Q: How does the starting minibinder sit on its target, a DUF222 domain-containing protein from Mycobacteriales?

Target: MSAVELLGQAQRILNEPRPDGLSSRMAAFLARQALEQLIEQRCERLGAPVAWASTRSKLVVLRSLDSEEAADSAAIAWNRLSSACHVHAFELQPSAAEVRHLCGVVASLLPA

Starting binder: PKTIEEILEELVEEYHPKFVRVMYGDDDDEPDEDFDEEYYIEGLEEYKELFREVFEEVLEENQ

Co-folded model of the target and the binder:
Amino acid sequence: MSAVELLGQAQRILNEPRPDGLSSRMAAFLARQALEQLIEQRCERLGAPVAWASTRSKLVVLRSLDSEEAADSAAIAWNRLSSACHVHAFELQPSAAEVRHLCGVVASLLPA
Amino acid sequence: PKTIEEILEELVEEYHPKFVRVMYGDDDDEPDEDFDEEYYIEGLEEYKELFREVFEEVLEENQ
């Protein structure tokens, strides 16, 4: 699936909440998948084929080859989405409002 | 050529295990070596069904 499709489904899930409380974590996962694809695609367009690298390594490459501001925004969003996906000791779901905000950040990174 | 049902099942089988690794993994999506990944993949069926619903809608929109 494309980054646009993944992000669109994450936003749709947040707008159609389910009674089981599973929606926020899955939306965070889909948004993170979209963001990872965008990061990889941008590195490739900048001439750095890094498909085998970790996302952390790709973000370092992106910061070196693109604007610091764009790379730092992507890194912050990726780390917050990662935290939202993790199962915590109290098994708390991430807040829908926070995940929705992070979807907005990912959307700002879509190519024009 | 693959049918829509075959494409759907491939997407579910790709993303559901990946999500399990992300939920229970460390910062690099690496679970502990003794983590029974298959047990959780089979045990989190509600997420698998949600992936199926999501991907089915995407595939229908592309028809």

A: Its first and third helices cover a hydrophobic patch around the target's Met26 and Phe29, while an acidic loop pairs with the target's Arg32 and Arg56. The structures and all effects on binding come from a prediction model's assessment of the interface, not from measurement.

Q: What does G25L do? The binder's loop residue Gly25 only grazes target His86.

A: Predicted binding is reduced. Leucine also just brushes His86, although binder Met23 and Asp32 gain hydrogen bonds to it. The loop may need glycine's flexibility.

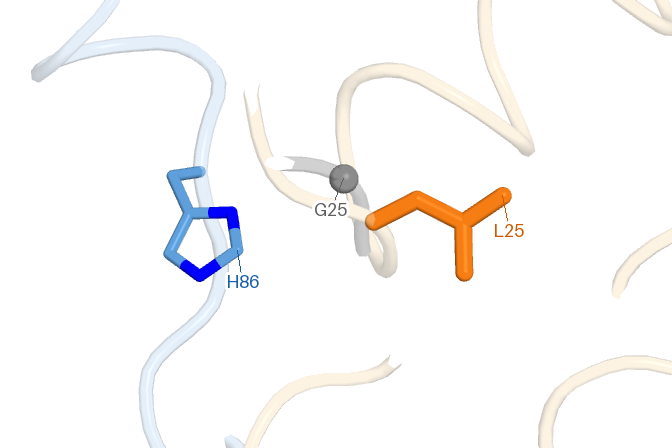
G25L beside target His86, with the old residue in gray, the new in orange and the target's residues in blue. The close-ups each come from a single predicted structure, whose polar contacts are dashed; a bond that most other predictions lack is treated as absent in the text.

Q: And L11F? Leu11, in the binder's first helix, rests against target Met1.

A: This reduces predicted binding. Phenylalanine still meets Met1, while binder Glu57 ends up near target Glu16, so the larger ring may shift the fit unfavorably.

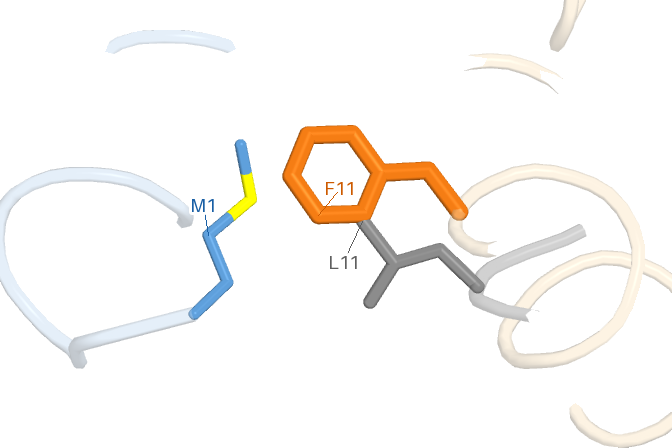
L11F with target Met1.

Q: Binder Lys18 lies against target Phe29 and Gln33. What happens with K18S?

A: Predicted binding is greatly reduced, and the binder cannot be placed with confidence. Serine is probably too short to cover Phe29 as lysine's carbon chain does.

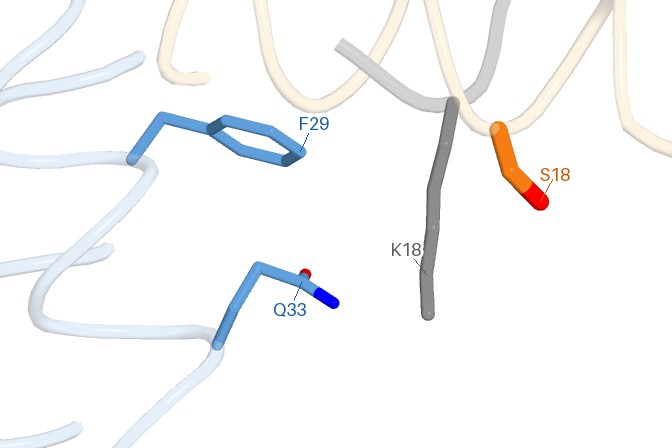
K18S overlaid on the earlier pose, with target Phe29 and Gln33.

Q: What about Y15E, where the binder's tyrosine contacts target Leu6, Phe29 and Gln33?

A: It sharply reduces predicted binding, leaving no reliable pose. A likely cause is trading aromatic packing for a charge beside hydrophobic residues.

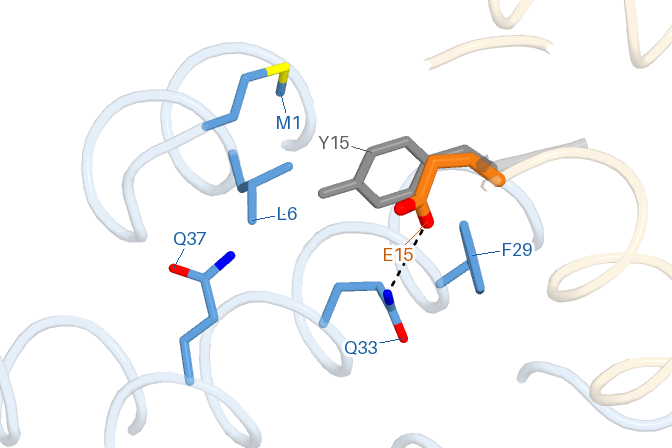
Y15E with target Leu6, Phe29 and Gln33.

Q: In the binder's third helix, Phe51 touches target Met26 and Phe29. How does F51L fare?

A: Predicted binding is greatly improved, and this becomes the current lead. Leucine keeps Met26 but loses Phe29. Binder Tyr47 gains packing and a hydrogen bond with target Arg25, and binder Val54 trades target Ile13 for Leu30. The smaller side chain may let the helix settle better.

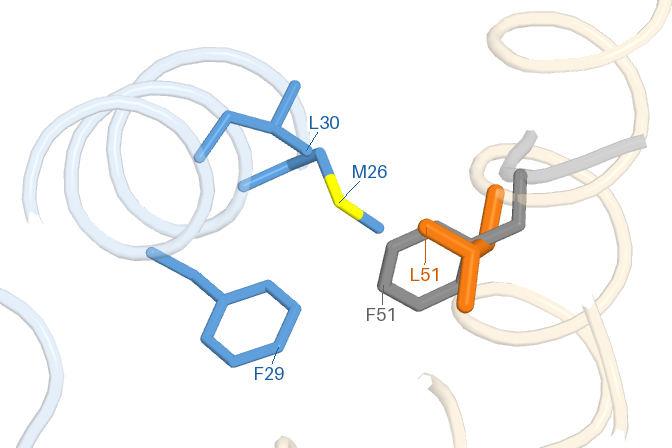
F51L with target Met26, Phe29 and Leu30.

Q: With F51L carried forward, what does D29H do? The binder's Asp29 forms a salt bridge with target Arg32.

A: Predicted binding is strongly reduced, and the placement becomes uncertain. Mostly neutral histidine presumably cannot replace the charge pair.

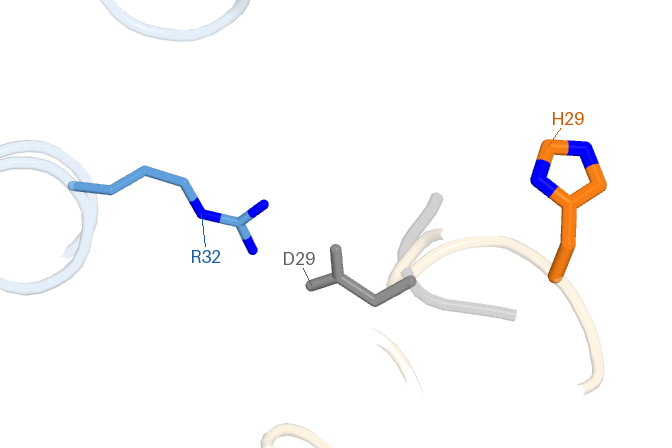
D29H overlaid on the earlier pose, with target Arg32.

Q: Tyr24 ends the binder's first helix and leans on target Val87. What comes of Y24L?

A: A large reduction in predicted binding, with no dependable pose. Leucine is hydrophobic too, which suggests that tyrosine's shape, reach or hydroxyl matters.

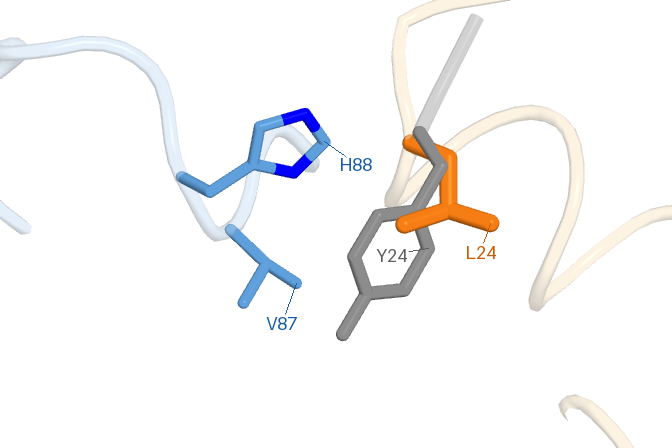
Y24L with target Val87 and His88.

Q: Binder Glu46 sits near the like charge of target Asp20. How does E46P turn out?

A: Predicted binding is reduced. Proline only skims target Arg18 and Leu22, though binder Tyr47 gains contact with target Met26. Proline's strain on the helix may outweigh any relief from repulsion.

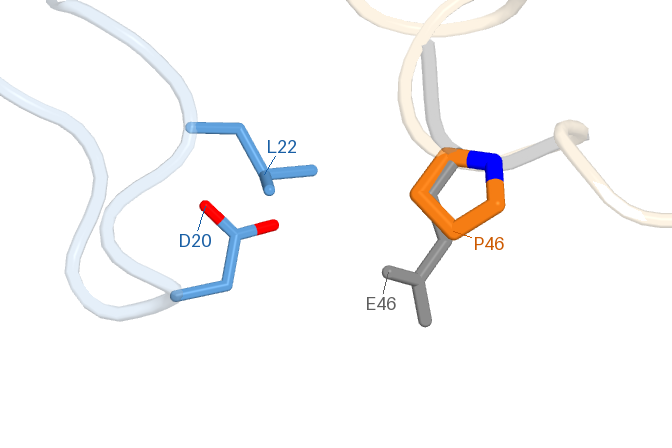
E46P with target Asp20 and Leu22.

Q: What about V54M, where the binder's valine nestles against target Gln9 and Leu30?

A: The mutation greatly reduces predicted binding, and no convincing pose emerges. The space may be too tight for the longer methionine.

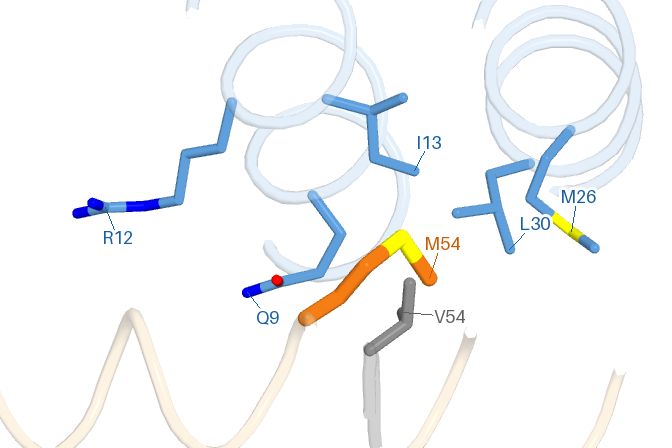
V54M among target Gln9, Ile13, Met26 and Leu30.

Q: In the current lead, Gly25 makes a backbone hydrogen bond to target His86. What does G25Y do?

A: Predicted binding is sharply reduced. Tyrosine hardly reaches His86, and binder Asp29 loses its salt bridge to target Arg32. As with leucine, a bulky replacement may distort the loop.

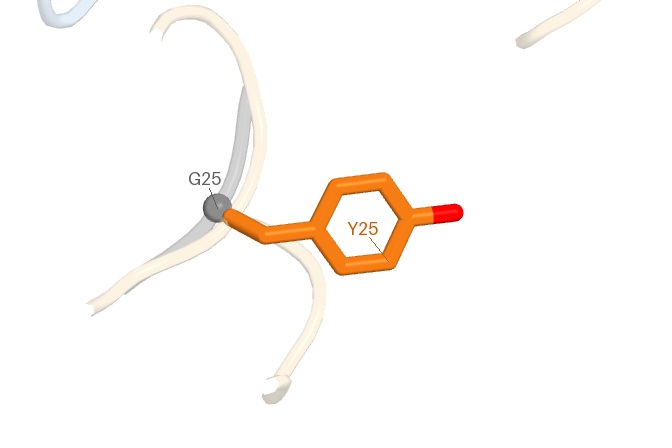
G25Y, with no target residue near enough to draw.

Q: And D29S, at the binder aspartate that pairs with target Arg32?

A: This round greatly reduces predicted binding. Serine finds no lasting target contact, binder Asp28 loses target Arg56, and binder Val22 loses target Phe29. Together with D29H, this suggests that the negative charge anchors the loop.

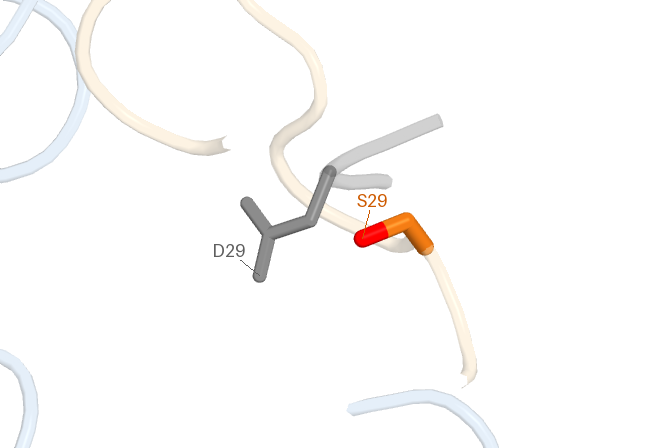
D29S with the old binder overlaid on the new pose and no target residue near enough to draw.

Q: Binder Leu50 contacts target Arg18, Leu22 and Met26. What happens with L50K?

A: Predicted binding is heavily reduced, without a trustworthy pose. Lysine would bring positive charge into a greasy site beside an arginine, probably a poor match.

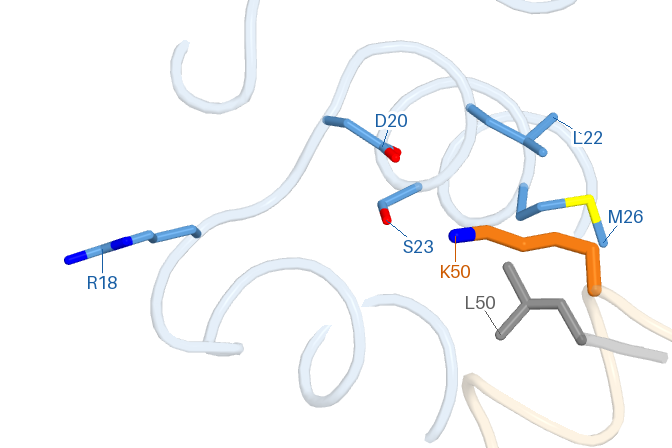
L50K with target Arg18, Leu22 and Met26.

Q: Binder Tyr15 now rests on target Phe29 and Gln33. How does Y15R fare?

A: It strongly reduces predicted binding and leaves the pose unresolved. Both charges fare badly here, so the aromatic ring is probably what suits this site.

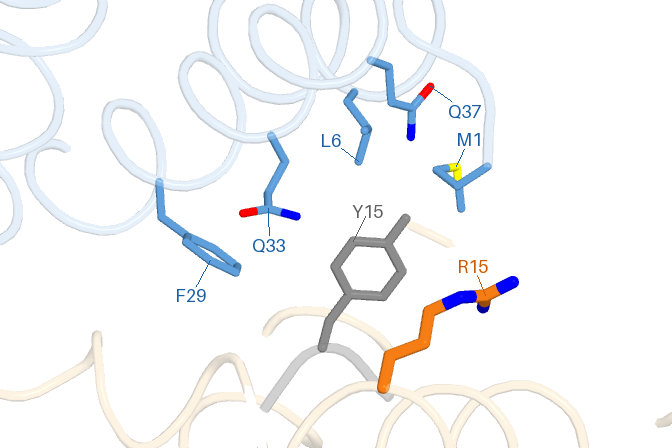
Y15R overlaid on the earlier pose, with target Leu6, Phe29 and Gln33.

Q: Near the binder's C-terminus, Asn62 hydrogen-bonds to target Glu5. What does N62R do?

A: Predicted binding is improved, so N62R joins F51L in the current lead. Arginine forms a salt bridge with Glu5, and the added charge attraction likely explains the gain.

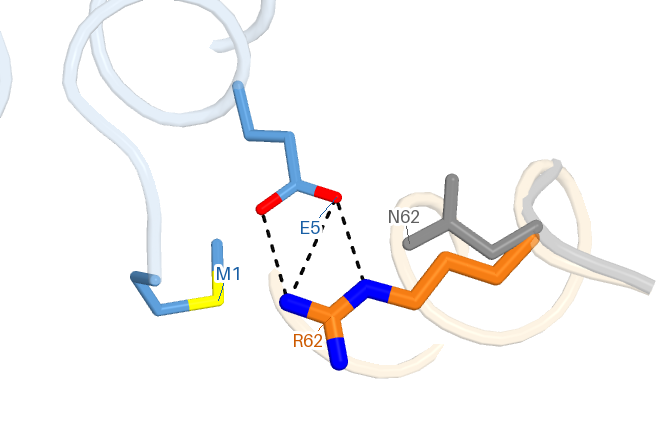
N62R with target Met1 and Glu5.

Q: What about M23A? Binder Met23 contacts target Arg25 and Val87, and its backbone hydrogen-bonds to that of Val87.

A: Predicted binding is reduced. Alanine keeps the backbone bond but loses the packing, suggesting that the side chain contributes too.

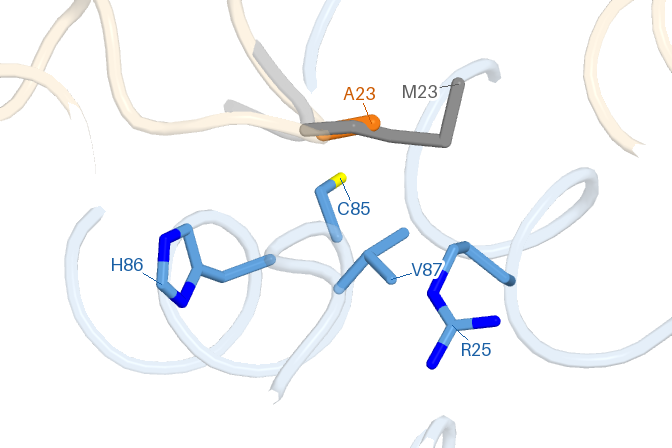
M23A with target Arg25 and Val87.

Q: Binder Val58 sits against target Met1, Glu5 and Gln9. How does V58I turn out?

A: Predicted binding is essentially unchanged, and the current lead keeps valine. Isoleucine meets the same residues, while binder Glu57 loses contact with target Arg12. The extra carbon seems merely tolerated.

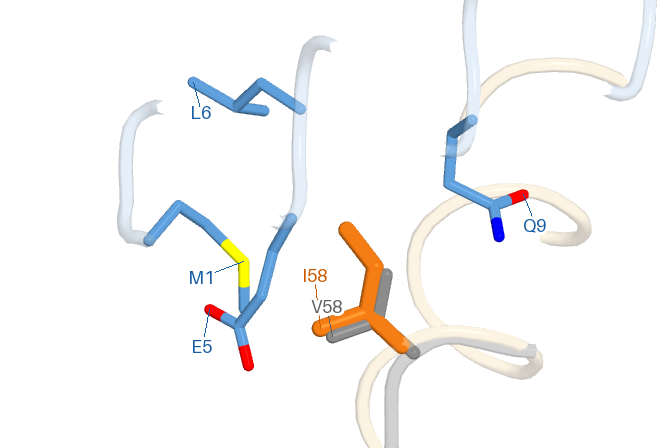
V58I with target Met1, Glu5 and Gln9.

Q: In the current lead, Asp27 only brushes target Arg56, Trp78 and His86. What comes of D27I?

A: Predicted binding is greatly reduced. Isoleucine gains packing against target Trp78 and Asn79 and a backbone hydrogen bond to target Arg32, so the contacts do not explain the loss.

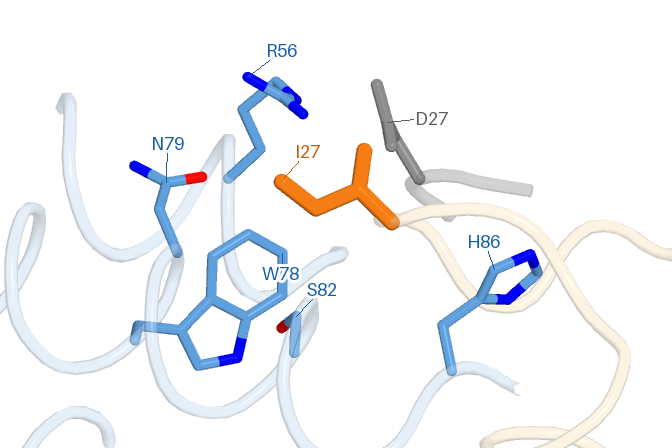
D27I with target Arg56, Trp78, Asn79 and His86.

Q: And D28Y, where the binder's aspartate forms a salt bridge with target Arg56?

A: It reduces predicted binding. Tyrosine instead packs against and hydrogen-bonds to target His86. Binder Asp27 meets target Trp78 and takes over target Arg32 from binder Asp29. This rearrangement apparently does not repay the lost Arg56 pairing.

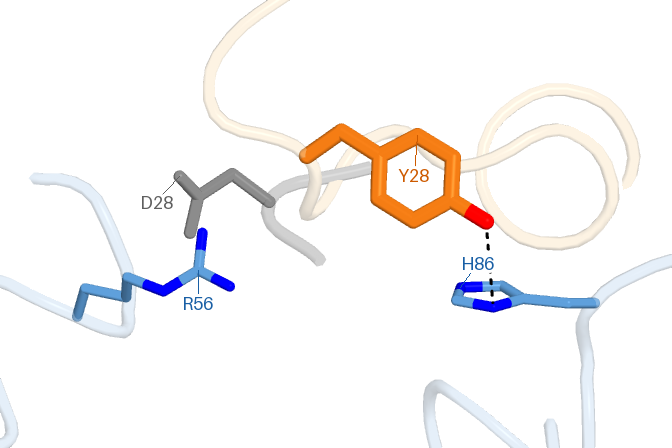
D28Y with the old binder overlaid on the new pose, beside target Arg56 and His86.

Q: Which design is best overall?

A: The one carrying F51L and N62R, with a confidently modelled interface and greatly improved predicted binding over the start: PKTIEEILEELVEEYHPKFVRVMYGDDDDEPDEDFDEEYYIEGLEEYKELLREVFEEVLEERQ

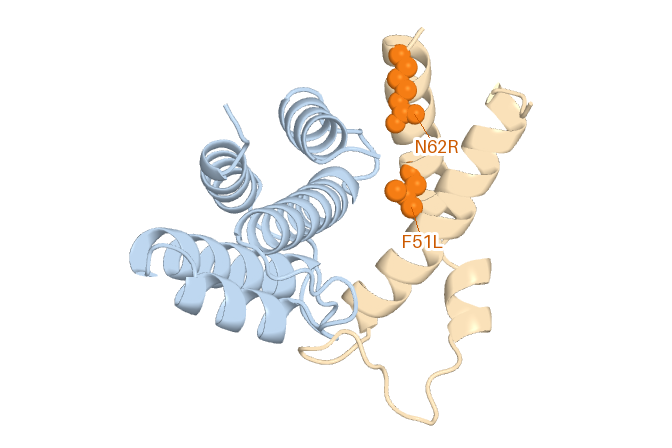
The final complex, with the target pale blue, the binder pale orange and the side chains changed by F51L and N62R as orange spheres.

Q: What does this target want from a binder?

A: The predictions favor closely fitted packing around the target's Met26 and Phe29. In the binder's first helix, that means aromatic Tyr15 and long Lys18, with Met23 and Tyr24 covering target Val87. In its third helix, they favor leucine at 50 and 51 and compact valine at 54.

Around that core, they favor complementary charges: binder Asp28 and Asp29 facing target Arg56 and Arg32, and binder Arg62 facing target Glu5. The binder's loop also does best keeping Gly25 and Asp27. The predictions disfavor charge at binder positions 15 and 50, extra bulk at 11, 25, 51 and 54, short side chains at 18 and 23, and proline at 46.